Scientist: The target is a heavy metal-associated domain-containing protein from Streptomycetaceae, possibly just one domain of it: MTAADARTTAYIVAGMSCGHCKATLTRQIGALDDVRSVDVDLNTGRVTVTTTHEPDDALLAKVVDDAGYELTGRAA

The starting design is a 91-residue minibinder: SNEEDKKIQLLFEIFDMPLFSFMDIIEYLKANPSDENKKIIKELKAMMQIAELKLDKLEKRVKNSSPEKIKQFRFMKKRLEKLKEKLKKLQ

Computed backbone of the complex, before any changes:
């Protein structure tokens, strides 16, 4: 059966310039059903998402784009 | 160039700030539909047109800045464009 462990995936998001950007992305990504937490590093553009299942990268990219940013891919 | 980037960053925070307020208002209106929202939407549209004109003026200063600041500016314009789209859907 399904493990109870959370999944943590790091992404690179372009376009963040201030603390309001961090708050916006945290709120918009955090509203998705499978998302347990969001960590945003403004200096690097790294956004780390903790989810209950493997994240839907296309859905995340759409949420990020609709907020006025760009998800460029997963980070290493 | 590092000092110029710091000055441009402060300008970005000033011009970006109204956009976050616009976003908060739009999310509130989406969550709380009312016939009375028509006046608020009209005023918000006018404020967004003013914000767009101010960004167009700022663009002239940003054109000669670092590639990173030019890229950040393009995202500020993208955020305004997305807000205009969201507001249109509320009308």

Where do they meet?

Colleague: Binder helix 1 lies against the target's Ser17, Cys18 and the helix carrying His20 through Gln28. Binder helix 3 covers the target's Ala14, Gly15 and Asp65 through Glu70. All structures and binding outcomes here are computed predictions, not assay measurements.

Scientist: In Glu27Lys/Lys86Leu, the old binder residues graze the target's Gln28 and Asp66, respectively. Is this variant a predicted improvement on the starting design?

Colleague: No, a large step backward, with no reliable pose. The new lysine may repel the target's Arg27, and leucine removes a positive charge near its Asp66, but the effects can't be separated.

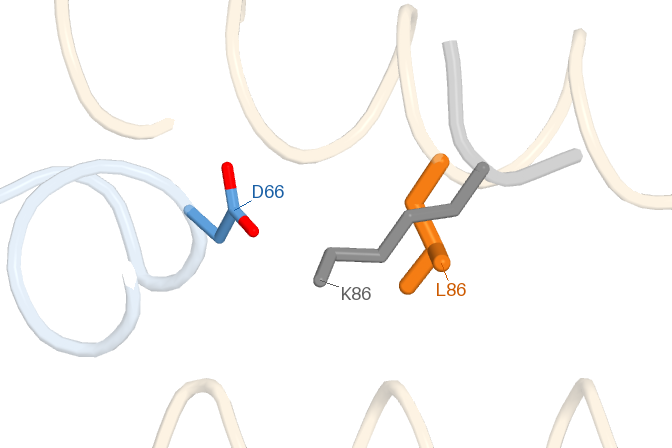
Lys86Leu near the target's Asp66, overlaid on the earlier pose, with the old side chain gray, the new one orange and target residues blue. In every panel, a dashed line is a polar contact in that particular model; the text counts only contacts that most of the models share.

Scientist: I'm weighing Phe20Tyr. The phenylalanine rests on the target's Cys18, His20 and Cys21. Is predicted binding better or worse?

Colleague: Worse. Tyrosine keeps those contacts and hydrogen-bonds to the target's Tyr69, so the contacts don't explain the drop.

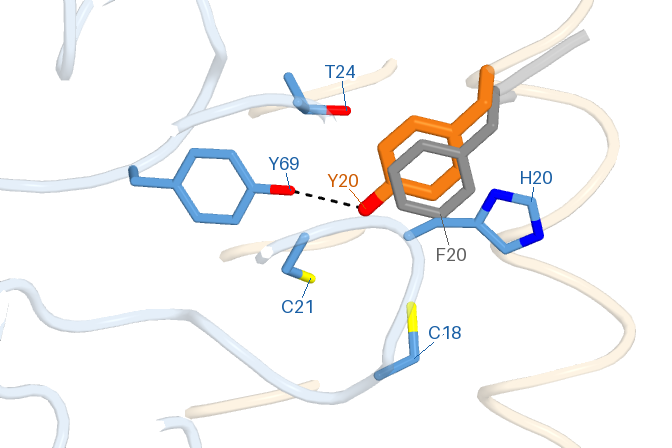
Phe20Tyr with the target's Cys18, His20, Cys21, Thr24 and Tyr69.

Scientist: The binder's Gln72 brushes the target's Met16 and Ser17. After Gln72Arg, how well should it bind?

Colleague: Less well, by prediction. Arginine only skims Ser17, apparently gaining little from its length, though the binder's Glu27 forms a salt bridge with the target's Arg27.

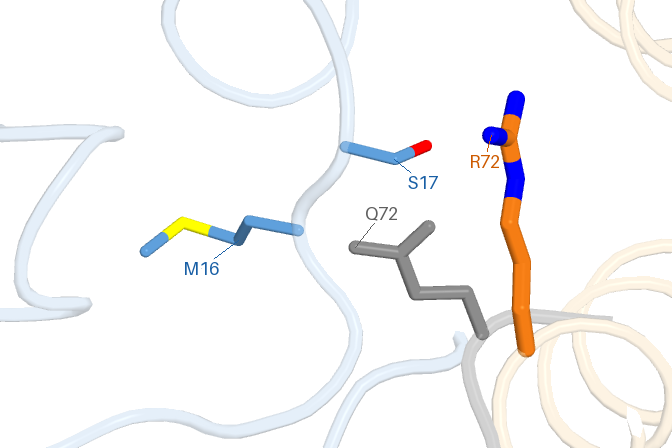
Gln72Arg with the target's Met16 and Ser17.

Scientist: Take Gln9Met/Arg79Lys. Gln9 hydrogen-bonds to the target's Ser17 backbone; Arg79 does so to Gly15 and lies against Gly68 and Tyr69. Is that a predicted improvement?

Colleague: No, a major setback, without a dependable pose. Methionine can't replace glutamine's hydrogen bond, and lysine lacks arginine's broad, flat tip. Either could matter.

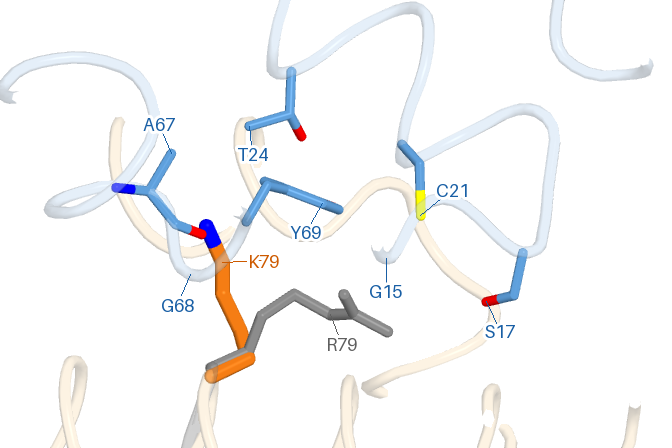
Arg79Lys overlaid on the earlier pose, with target residues including Gly15, Gly68 and Tyr69.

Scientist: Consider Asp16Glu/Met17Ala/Phe20Tyr/Met23Leu. Asp16 grazes the target's Ser17, Cys18 and Cys21, Met17 has no stable contact, Phe20 covers Cys18, His20 and Cys21, and Met23 meets Thr24. Better or worse predicted binding?

Colleague: Better, making this the running best. Glu16 hydrogen-bonds to the target's Ser17 and rests on Cys18, perhaps through its extra reach. Tyr20 shifts onto the target's His20, Ala23 and Arg27, while Ala17 and Leu23 touch lightly. The binder's Glu27 engages the target's Arg27 and Gln28. No single change earns the credit, but tyrosine's effect seems to depend on its neighbors.

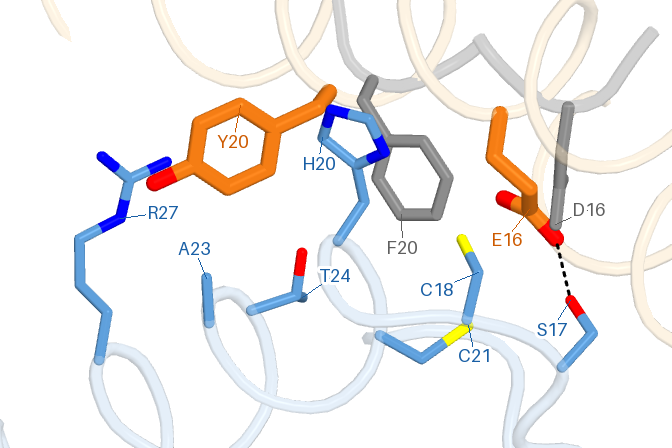
Phe20Tyr and Asp16Glu with target residues including Ser17, Cys18, His20, Ala23 and Arg27.

Scientist: Next is Ala17Leu/Leu23Tyr/Glu27Arg/Phe75Gly. Ala17 skims the target's His20, and Leu23 its Thr24, Arg27 and Gln28. Glu27 bonds with those last two, and Phe75 covers Ala14, Gly15, Tyr69 and Glu70. How well should this bind?

Colleague: Far less well; the prediction finds no convincing pose. Plausible causes include losing the ring's packing and placing a positive charge opposite the target's Arg27.

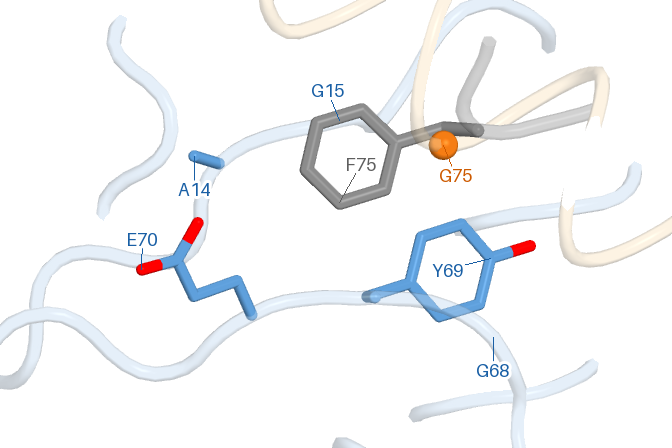
Phe75Gly with the target's Ala14, Gly15, Gly68, Tyr69 and Glu70.

Scientist: In the running best, Gln72 lies against the target's Ser17. Is Gln72Arg a predicted improvement here?

Colleague: No, a step backward. Arginine barely reaches Ser17. Despite gains elsewhere, the binder's Gln9 loses its bond to that serine, and Glu16 comes off the target's Cys18, suggesting a looser hold on this loop.

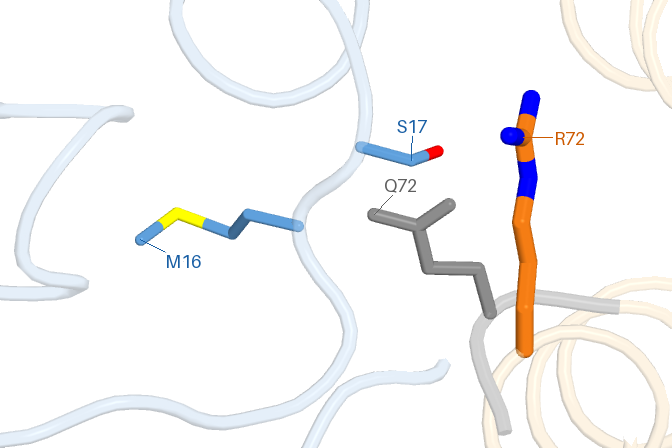
Gln72Arg beside the target's Met16 and Ser17.

Scientist: What about Glu16Ser/Ala17His/Leu23Ser/Lys86Arg? Glu16 holds the target's Ser17 and Cys18; the others lightly touch His20, the Thr24 region and Asp66, respectively. Does predicted binding rise or fall?

Colleague: It falls sharply, leaving no trustworthy pose. Serine may be too short to replace Glu16, though the other changes could contribute.

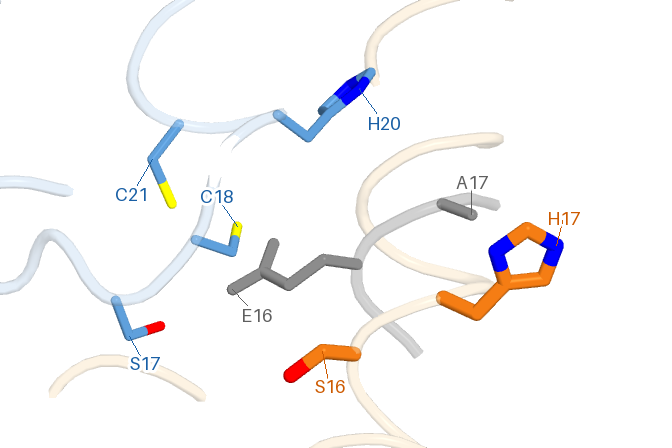
Glu16Ser and Ala17His with the target's Ser17, Cys18, His20 and Cys21.

Scientist: The binder's Glu27 forms a salt bridge with the target's Arg27 and a hydrogen bond with Gln28. After Glu27Asp, what binding is expected?

Colleague: Weaker than before. Aspartate makes no lasting contact. It keeps the charge but is one carbon shorter, so reach probably matters.

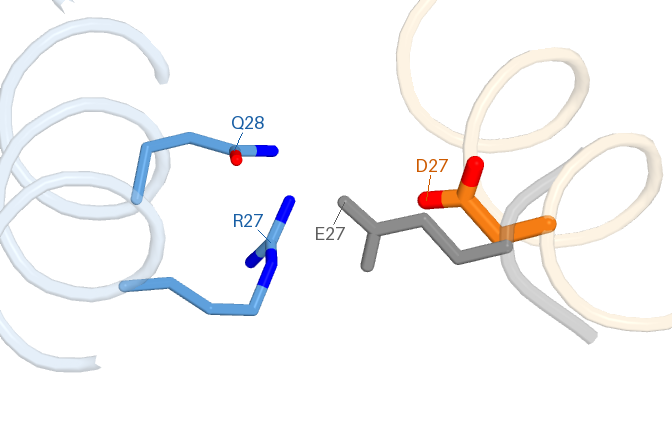
Glu27Asp with the target's Arg27 and Gln28.

Scientist: In Phe12Leu/Gln72Ile, the phenylalanine grazes the target's Ser17 and the glutamine rests on it. Is this predicted to beat the running best?

Colleague: No, it falls far behind, with no reliable pose. Both changes border the same loop, and isoleucine may suit its polar serine poorly.

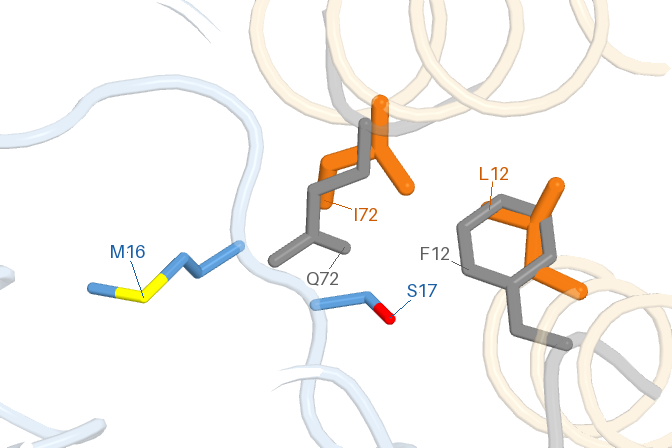
Gln72Ile and Phe12Leu with the target's Met16 and Ser17.

Scientist: I'm considering Glu16Ala/Phe75Leu. Glu16 engages the target's Ser17 and Cys18, and Phe75 spans Ala14, Gly15, Tyr69 and Glu70. Better or worse predicted binding?

Colleague: Much worse, and the pose is unresolved. Alanine's side chain can't hydrogen-bond, and leucine offers less flat surface than a ring, so both helices may lose their grip.

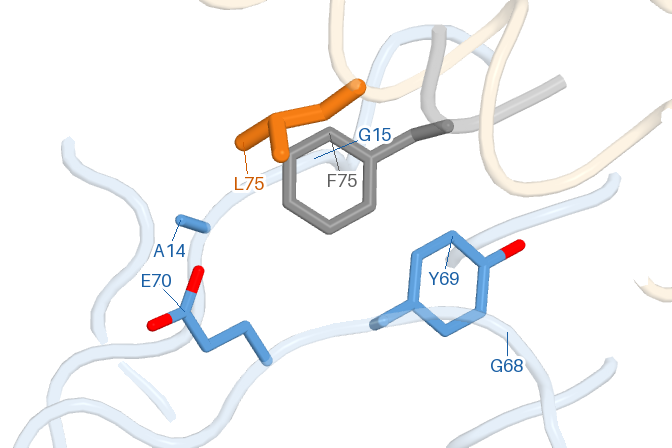
Phe75Leu with the target's Ala14, Gly15, Gly68, Tyr69 and Glu70.

Scientist: Phe12 skims the target's Ser17, and Glu27 pairs with its Arg27 and Gln28. After Phe12Thr/Glu27Gln, how well should the binder do?

Colleague: Predicted binding is far poorer, without a credible pose. Glutamine keeps the length but lacks the charge for a salt bridge. Losing the ring at position 12 may also hurt.

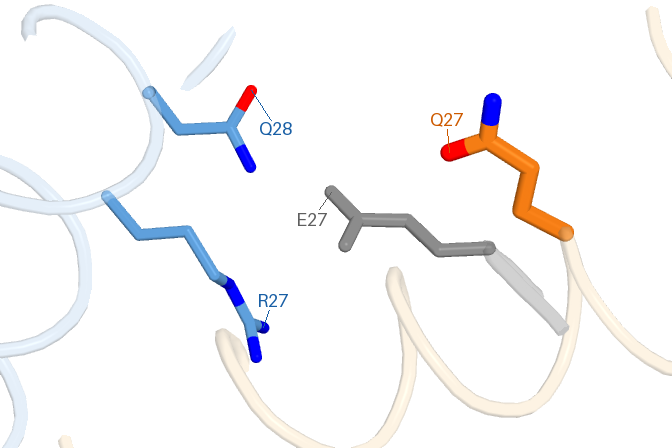
Glu27Gln overlaid on the earlier pose, with the target's Arg27 and Gln28.

Scientist: In Gln72Asn/Lys82Tyr, Gln72 meets the target's Ser17, while Lys82 lies along Asp65 and Asp66, forming a salt bridge with Asp65. Is this a predicted improvement?

Colleague: No, a large decline, with no settled pose. Tyrosine removes a positive charge from that acidic patch, and the shorter asparagine may miss Ser17.

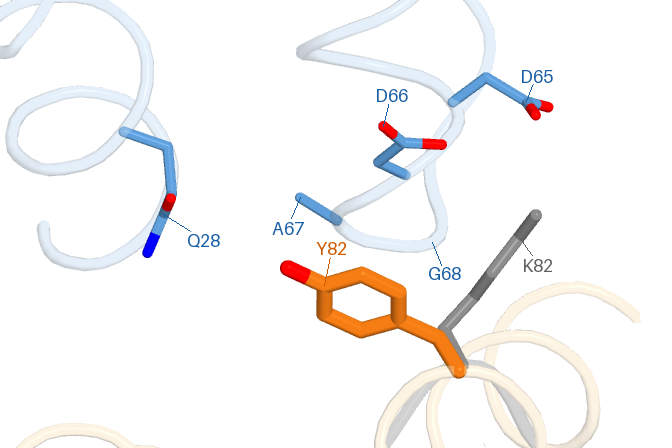
Lys82Tyr with target residues including Asp65 and Asp66.

Scientist: And Phe12Leu alone, where the ring just brushes the target's Ser17? Does predicted binding improve or drop?

Colleague: It drops. Leucine has no stable contact, and the binder's Gln9 and Glu16 lose contacts with the target's Ser17 and Cys18, respectively. The ring may help position its neighbors. The drop is smaller than with Gln72Ile included, suggesting that isoleucine adds harm.

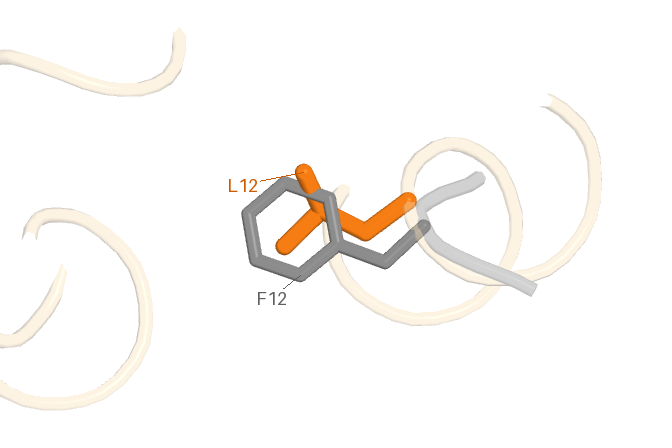
Phe12Leu, with the old binder overlaid on the new pose and no target residue close enough to draw.

Scientist: Asp24 forms a salt bridge with the target's Arg27, and Gln72 rests on its Ser17. After Asp24Asn/Gln72Arg, what binding is expected?

Colleague: Better than before, so this becomes the running best. Asn24 hydrogen-bonds to the target's Arg27, Arg72 lies against Ser17, and Leu23 settles onto Thr24, though Gln9 loses its hydrogen bond. Since Gln72Arg alone does worse on the same background, Asp24Asn appears to make the difference, perhaps by letting the helices seat differently. It isn't tested alone.

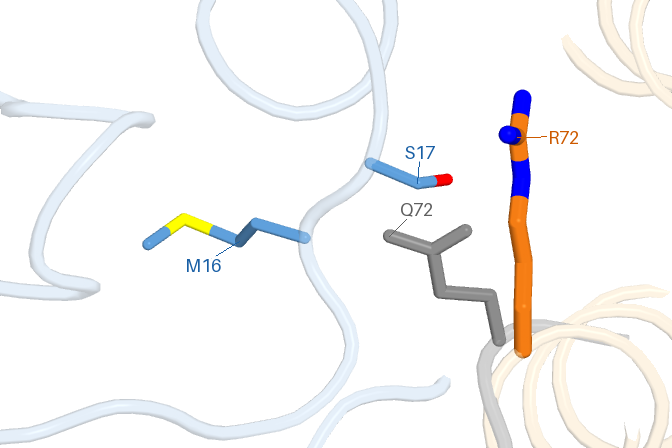
Gln72Arg with the target's Met16 and Ser17.

Scientist: The binder's Ile25 has no lasting target contact. Is Ile25Lys a predicted improvement?

Colleague: Yes, and it is carried forward. Lysine makes no lasting contact either, so any benefit is presumably indirect.

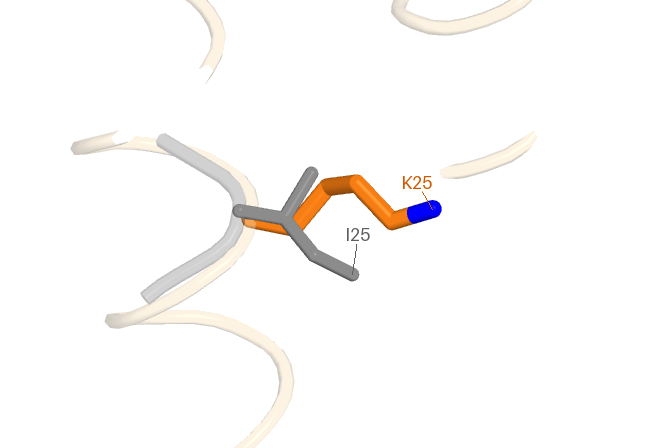
Ile25Lys, with no target residue close enough to draw.

Scientist: In Asp5Glu/Asn64Lys, neither the helix 1 aspartate nor the loop asparagine steadily touches the target. Better or worse predicted binding?

Colleague: Neither, about the same. Both replacements also stay off the interface, which may explain it. The running best stands.

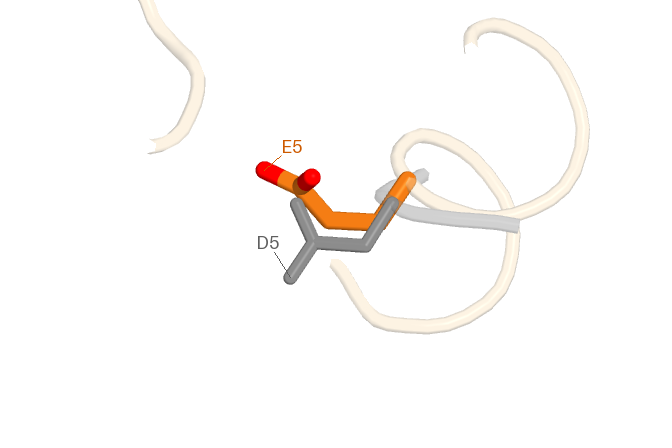
Asp5Glu, with no target residue close enough to draw.

Scientist: Pro67, in binder helix 3, has no stable target contact. After Pro67Ala, how well should it bind?

Colleague: About as well, by prediction, so the change isn't kept. Alanine also stays clear of the target.

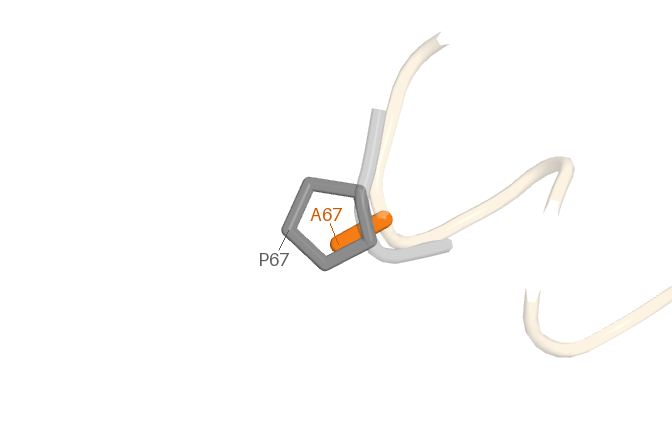
Pro67Ala, with no target residue near enough to show.

Scientist: Take Glu27Trp/Arg72His/Phe75Gln/Lys82His. Glu27 bonds with the target's Arg27 and Gln28, and Arg72 now hydrogen-bonds to Ser17. Phe75 covers Ala14, Gly15, Tyr69 and Glu70, and Lys82 forms salt bridges with Asp65 and Asp66. Is this a predicted improvement?

Colleague: No, a large step backward, with no dependable pose. Removing charge pairing and aromatic packing together probably costs too much, though individual effects are unknown.

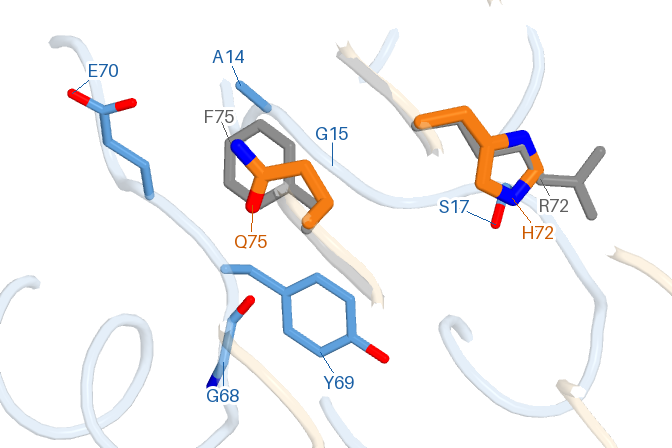
Phe75Gln and Arg72His overlaid on the earlier pose, with target residues including Ser17, Tyr69 and Glu70.

Scientist: Which design comes out best overall?

Colleague: The one carrying Asp16Glu/Met17Ala/Phe20Tyr/Met23Leu/Asp24Asn/Ile25Lys/Gln72Arg. It is predicted to bind far better than the start, with a confidently modelled interface. Its sequence is: SNEEDKKIQLLFEIFEAPLYSFLNKIEYLKANPSDENKKIIKELKAMMQIAELKLDKLEKRVKNSSPEKIKRFRFMKKRLEKLKEKLKKLQ

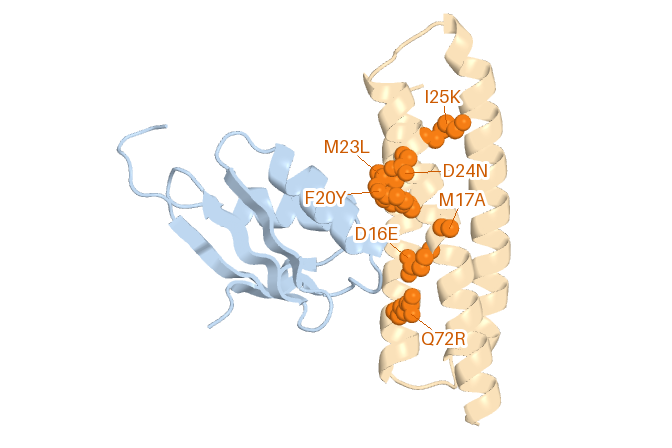
The final complex, with the target pale blue, the binder pale orange and side chains that differ from the start as orange spheres.

Scientist: So what does this target want from a binder?

Colleague: On binder helix 1, the predictions favor long acidic side chains: Glu16 for the target's Ser17 and Cys18, and Glu27 for its Arg27 and Gln28. Between them, Tyr20 packs against the target's His20 and Ala23, and Leu23 against Thr24.

On helix 3, they favor an aromatic Phe75 over the target's Ala14, Gly15, Tyr69 and Glu70, with Arg79 against Gly68 and Tyr69. The binder's Lys78, Lys82 and Lys86 face the acidic Asp65 and Asp66. Support here comes from contacts and combined changes, so it is less direct.

The predictions argue against shortening Glu27 or shrinking Phe12, and, less directly, against removing the charge of Glu27 or Lys82 or the ring of Phe75. Lys25 is favored for reasons the contacts don't reveal. Tyr20 and Arg72 each do worse when introduced alone, so keep them with their accompanying changes.